A glutamate on an exposed helix sat in the middle of this site, within reach of both CDR1 and CDR2 of a 123-residue nanobody. It belongs to the target, the putative metal-dependent hydrolase OB0413 from Oceanobacillus iheyensis.

Target sequence: MDVRFPIGKLQVPEKVTIEDIHEWLKQIETYTNRLGETVNSLNDEELSKTYREGSWDIRQLVHHIADSQLNMYQRLKLALTDESPTVPAFDQEKWAIQPDTNLPVETSIKMLEGINERIVSLGYRLTEEQLDQSFVHQINGEISVASKVAKLAWHEEHHLAHIKIALSNNSGS

Starting nanobody: QLQLQESGPGLVKPSETLSLTCTVSGGSISSGLYYWSWIRQPPGKGLEWIGHIYYQGRTYYNPSLENRVTISVDTSKNQFSLKLSSVTAADTAVYYCAREGLSPPRGWSFDYRGQGTLVTVSS

The predicted pose of the binder on its target:
Amino acid sequence: MDVRFPIGKLQVPEKVTIEDIHEWLKQIETYTNRLGETVNSLNDEELSKTYREGSWDIRQLVHHIADSQLNMYQRLKLALTDESPTVPAFDQEKWAIQPDTNLPVETSIKMLEGINERIVSLGYRLTEEQLDQSFVHQINGEISVASKVAKLAWHEEHHLAHIKIALSNNSGS
Amino acid sequence: QLQLQESGPGLVKPSETLSLTCTVSGGSISSGLYYWSWIRQPPGKGLEWIGHIYYQGRTYYNPSLENRVTISVDTSKNQFSLKLSSVTAADTAVYYCAREGLSPPRGWSFDYRGQGTLVTVSS
């Protein structure tokens, strides 16, 4: 298993169906509770564990998940409300060192509760035409609504897998 | 110890509404980890998913049935229900309630299921 990609890289079908969207929304809807079950009882020693040498620790991963969901949710709405708007790149390394990332993981769990509920509500109302609407990422180019929903689900699961590896890793402190 | 039990009439007349209740015991229906699902098996055929409900009330239905299906939840009674309107003989089946959970790497599956109840649509 490649610990950098424990669930593999994101794979988006060339033709995304409404059924694909709904499967991803089920992951997003239940995610905050699954993350909370995993991290809410952890002490500071456990939160300091890493999934590989030099990686973020569990505290950083939880805050990163919330930051990423927030950014991607905003891009999703921009794609639905504007005609292919340009969005800035997200510098996750610089975001992870801001002082608010020292807060308890509960603060990001609360953020995710609201954000993921909004994503799910929006997602179940998407039409096939809306799946092809897009935004333009400064580095990655044009990204469709369909692709962004896939990323919203995958990214959360990707980092939950990192957290679980870190918790099982006796040598990763 | 989680148990699911279907209840409701076993005979429904054509054009009427089929109504079933699932009582959950040994666990709480108010969990953000699961969906609460109805499935059915017509005689001699495979399982057909009808739909599910999240404990907060959001539903998703099989598109082939969605115009006739209502699933609801009553968290105070630890129950969820199915109503299927305008039934025909094609709706005769064993109906099951189930808990739908995510079990990586397999994905979403039904980890607990009721024993099933036969509903016959007949005049």

Every structure and every effect on binding here was predicted by a computational model, and none was measured. Numbering runs sequentially along each chain and follows no antibody scheme.

That glutamate was target E29. In the starting design, it formed a salt bridge with binder R58 and a hydrogen bond with binder Y35, while binder Y54 hydrogen-bonded to its backbone. One helical turn away, target K26 paired with binder E100 and lay against binder Y35, H52 and W108. Each variant was built on the working design, meaning the best one up to that point, and judged against it.

With L102F in CDR3, the nanobody was predicted to bind the target better. The leucine had rested against target R34 alone, whereas the phenylalanine kept that contact and also reached target Q27 and E157. Long polar side chains offer a fair amount of carbon surface, and a broad, flat ring probably covered it better than a branched side chain could. L102F went into the working design.

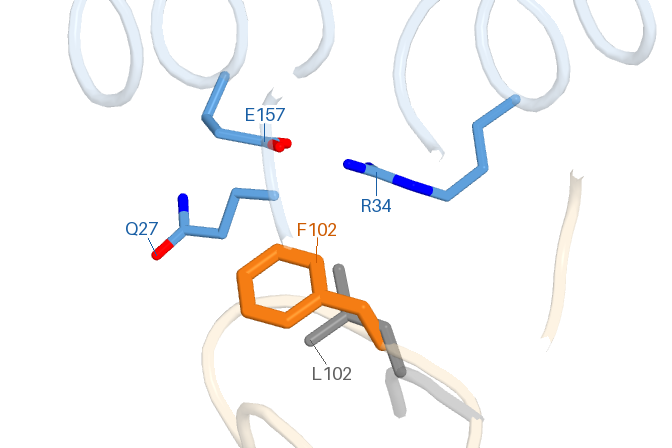
L102F beside target Q27, R34 and E157, with the old side chain in gray, the new one in orange and target residues in blue. Only one of the repeated predictions is pictured each time, with dashes for its possible hydrogen bonds; the discussion ignores those that don't recur across predictions.

For R58H with Y60E, both in CDR2, the predicted call was sharply reduced binding. Binder R58 had paired with target E29 and leaned on target V120 and Y124, while binder Y60 had touched target H22. The variant could not be placed reliably, so there were no new contacts to trust. Removing a positive charge and adding a negative one near an acidic surface was a likely problem, although the two effects could not be separated. Neither substitution was kept.

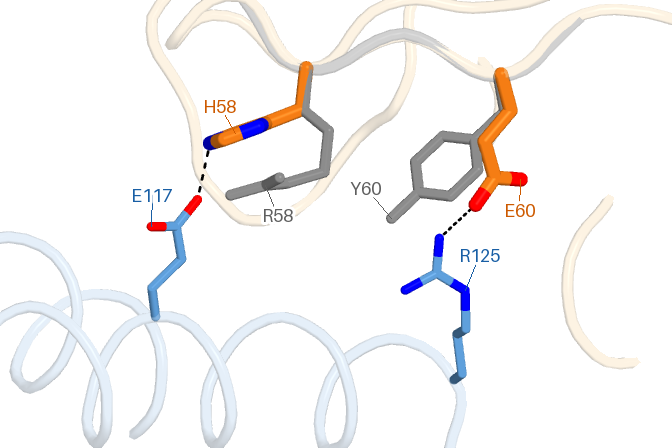
R58H and Y60E with target E117 and R125, the previous binder overlaid on the new pose.

The model suggested that L33H in CDR1 with Q56K in CDR2 left recognition of the target about the same. The histidine lay against target N33, R34 and E37 as the leucine had, and added a hydrogen bond to E37. Neither glutamine nor lysine at binder position 56 held a steady contact. Elsewhere, binder Y54 gained a hydrogen bond to target N33, and binder W108 reached target Q27. The extra contacts brought no clear benefit, and the working design stayed as it was.

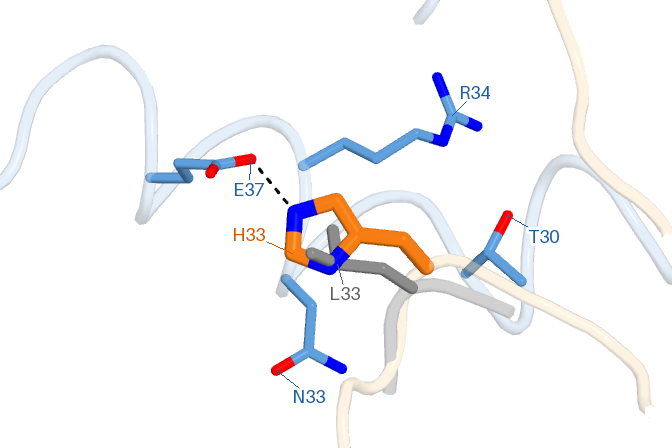
L33H with target T30, N33, R34 and E37.

With H52K in CDR2, the nanobody was expected to bind far worse. The histidine had sat against target K26, and the lysine variant had no dependable binding position. A reasonable inference is that a long, positively charged side chain fitted poorly next to another lysine. The histidine stayed.

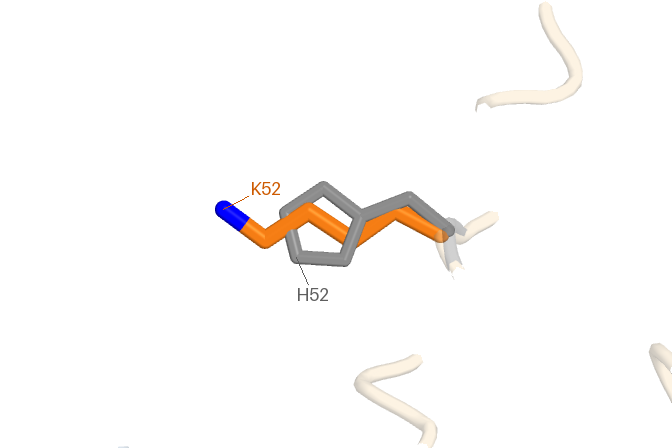
H52K with the previous binder overlaid on the new pose and no target residue near enough to draw.

The prediction for the CDR2 pair Q56H and R58Y was a large drop in binding. Binder Q56 had no steady contact to lose, but R58 had supplied the salt bridge to target E29, which a neutral tyrosine cannot make. That made position 58 the likelier cause, though with two substitutions and an uncertain pose it remained an inference. Both were dropped.

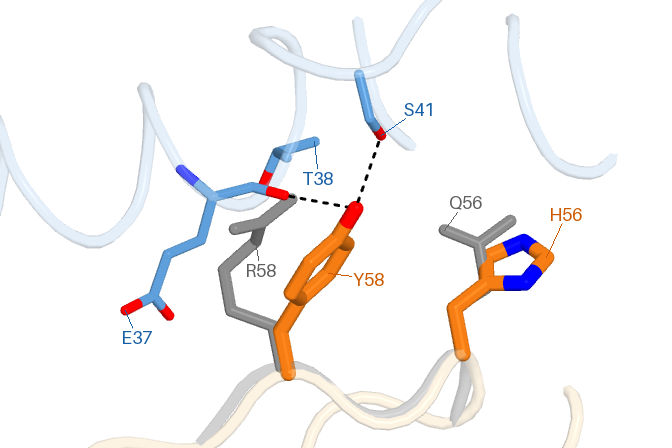
Q56H and R58Y with target E37, T38 and S41, the previous binder overlaid on the new pose.

The model suggested that H52F in CDR2 severely hindered recognition. In place of the histidine's contact with target K26, there was no convincing arrangement of the two proteins. Phenylalanine is uncharged, so repulsion could not explain both this result and H52K. Since both replacements reach farther than histidine, the position may have needed its compact, polar ring. H52 was again retained.

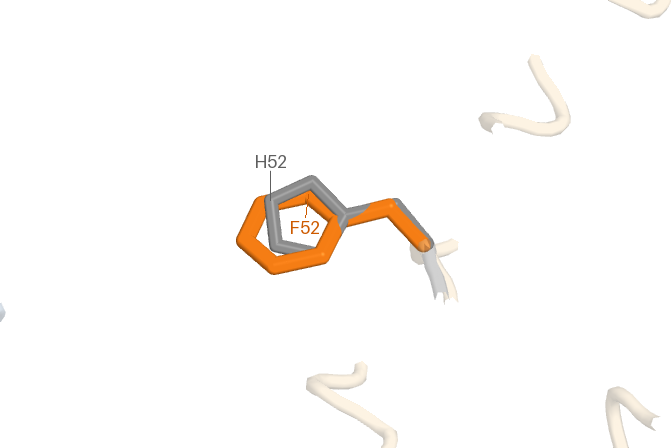
H52F with the previous binder overlaid on the new pose and no target residue within drawing range.

With Q56R in CDR2 and P104Y in CDR3, the nanobody was predicted to bind better. The arginine formed a salt bridge with target E117, where the glutamine had lacked a regular partner. The proline had only grazed target I7 and E157, and the larger tyrosine settled against both. Meanwhile, the salt bridge from binder E100 to target K26 was lost.

Either substitution, or both, could have produced the gain. Lysine at binder position 56 had not engaged the target earlier, so arginine's longer reach and forked tip may have mattered for the new pairing. Both substitutions joined the working design.

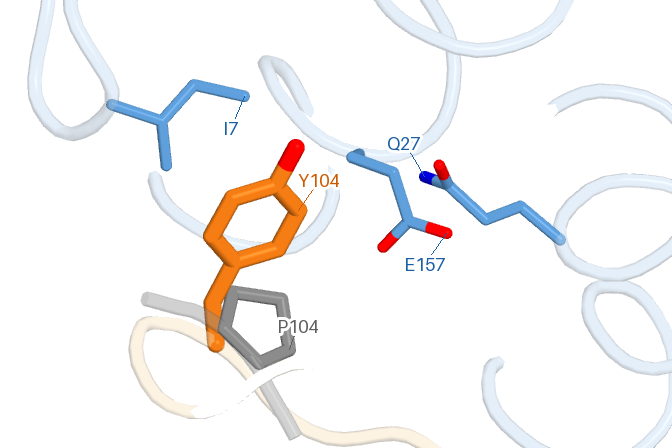
P104Y with target I7, Q27 and E157.

For R58L in CDR2 with the reversion Y104P in CDR3, the computed call was much weaker binding. The variant gave up the arginine that paired with target E29 and the ring that covered target I7 and E157, and the model could not dock it with confidence. Earlier working designs had tolerated the proline, which pointed toward R58L without isolating it. Neither was carried forward.

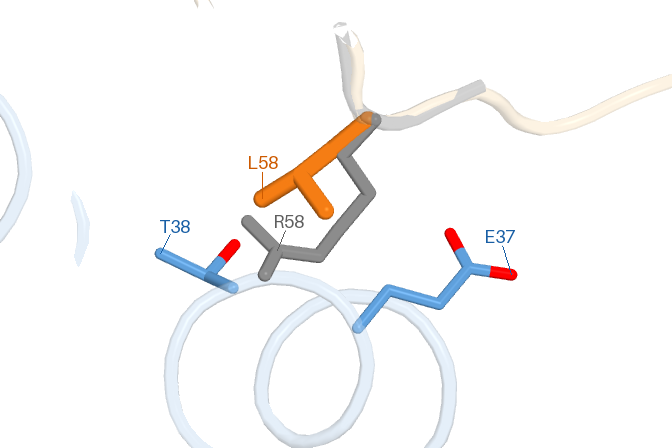
R58L with target E37 and T38, the previous binder overlaid on the new pose.

According to the model, Y54T in CDR2 with Y104P in CDR3 greatly hindered recognition. Binder Y54 had lain over target E29 and hydrogen-bonded to its backbone, a distance threonine was probably too short to span. The tyrosine against target I7 and E157 was removed at the same time, and no trustworthy pose emerged to help divide the blame. The working design kept both tyrosines.

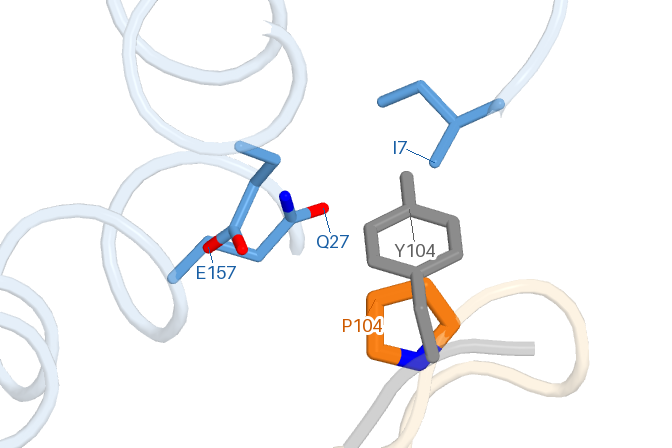
Y104P with target I7, Q27 and E157.

With R58F alone in CDR2, the nanobody was predicted to bind far worse. The arginine's salt bridge to target E29 and its packing against target V120 and Y124 gave way to glancing contact with target E29 and E117. The neighbors shifted too. Binder Y54 lost its hydrogen bond to the target E29 backbone, the backbone of binder T59 lost one to target Y124, and binder Y60 left target H22.

New hydrogen bonds, from binder Y60 to target E29 and Y124 and from binder Y35 to the target K26 backbone, did not compensate. This variant isolated position 58 and suggested that a ring could not replace arginine's combination of charge and reach. It was discarded.

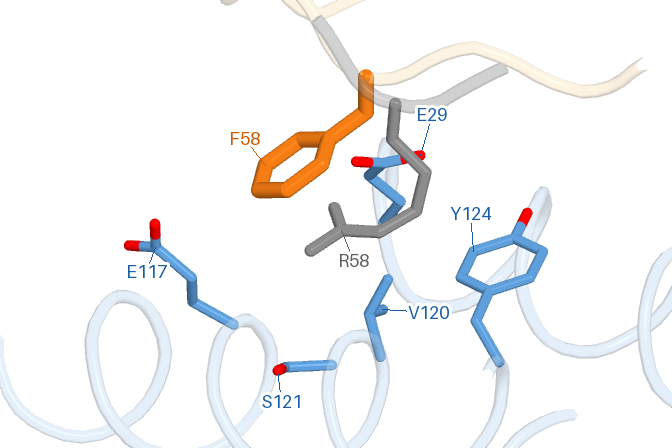
R58F with target E29, E117, V120, S121 and Y124.

The predicted call on L33S in CDR1 was enhanced binding. The leucine had rested on target N33, R34 and E37, and the serine traded that packing for a hydrogen bond to E37. Binder E100 regained its salt bridge with target K26. Some contacts also went: binder R58 with target V120, binder Y60 with target K26, and the hydrogen bond from the binder T59 backbone to target Y124.

Histidine at this position had also bonded to target E37, in a paired variant that brought no gain, so the bond alone was probably not the explanation. Serine's small size may have let the loop sit more comfortably on this polar patch. L33S entered the working design.

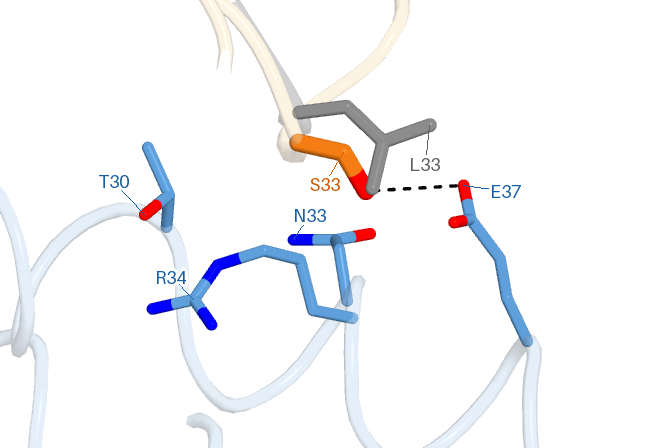
L33S with target T30, N33, R34 and E37.

The model suggested that W108E in CDR3 strongly impaired recognition. The tryptophan had spread across target K26, Q27 and T30. The glutamate lost that packing and put a negative charge close to target E23, and the salt bridge from binder E100 to target K26 broke. Lost surface and charge repulsion probably both contributed. Binder Y60 picked up target K26 and binder Y104 bonded to the target I7 backbone, but this did not offset the losses, and W108 stayed.

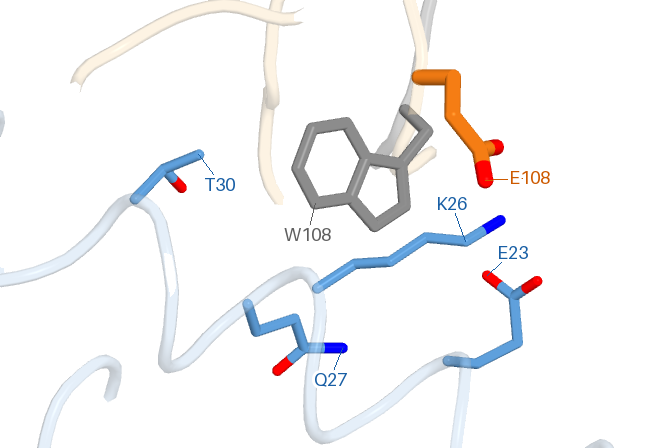
W108E with target E23, K26, Q27 and T30.

With R58L and Y60L in CDR2, the nanobody was expected to bind worse. Binder L58 still touched target Y124 but had no salt bridge to target E29. Binder position 60 stayed peripheral, brushing target E19 and H22 before and H22 and Y124 afterward. Target R34 lost binder F102 and gained binder S33, while binder Y35 and Y54 added hydrogen bonds to the target's K26 backbone and N33, respectively.

The missing salt bridge fitted the other losses at position 58, although the contacts did not clearly explain why this one was milder. Neither substitution was kept.

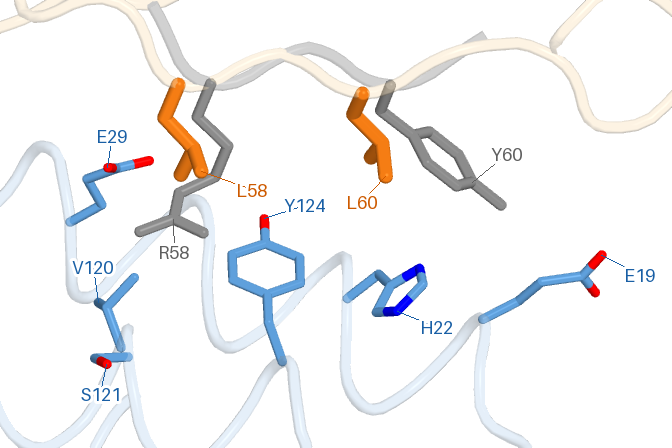
R58L and Y60L with target E19, H22, E29, V120, S121 and Y124.

For F102Y in CDR3, the predicted call was essentially unchanged binding. The ring still covered target Q27, R34 and E157, and the tyrosine added a hydrogen bond to Q27. Hydrogen bonds also appeared from binder Y35 to the target K26 backbone and from binder Y60 to target E29 and Y124. Such surface bonds often just replace bonds to water, which may explain the flat result. The phenylalanine remained.

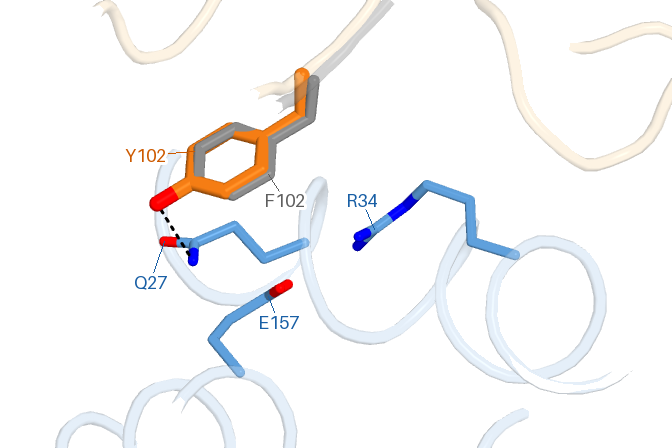
F102Y with target Q27, R34 and E157.

The best design overall carried L33S, Q56R, L102F and P104Y. It was predicted to bind far better than the starting nanobody, and its interface was modelled with confidence.

Final sequence: QLQLQESGPGLVKPSETLSLTCTVSGGSISSGSYYWSWIRQPPGKGLEWIGHIYYRGRTYYNPSLENRVTISVDTSKNQFSLKLSSVTAADTAVYYCAREGFSYPRGWSFDYRGQGTLVTVSS

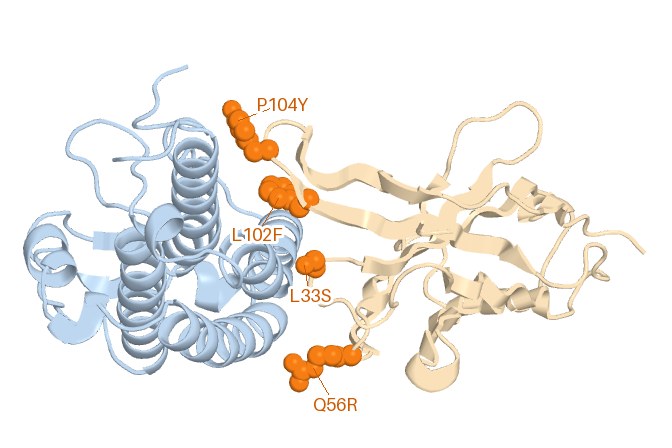
The final complex, with the target in pale blue, the binder in pale orange and the side chains that differ from the start as orange spheres.

Taken together, the predictions favored a binder centered on target E29 and K26. For E29, that meant arginine at binder position 58, supported by binder Y35 and Y54, although Y35 was never varied and Y54 changed only in a pair. For K26, it meant the compact histidine at binder position 52 and the broad tryptophan at 108, with binder E100 offering a salt bridge that came and went. Around that core, the model preferred a small polar side chain at binder position 33, facing target E37, and either phenylalanine or tyrosine at binder position 102. Binder R56 and Y104, reaching target E117 and I7, were favored as a pair.

The changes to avoid were replacing binder R58, putting lysine or phenylalanine at position 52, and swapping the ring at 108 for an acid next to target E23. Extra hydrogen bonds alone were a poor guide to better predicted binding.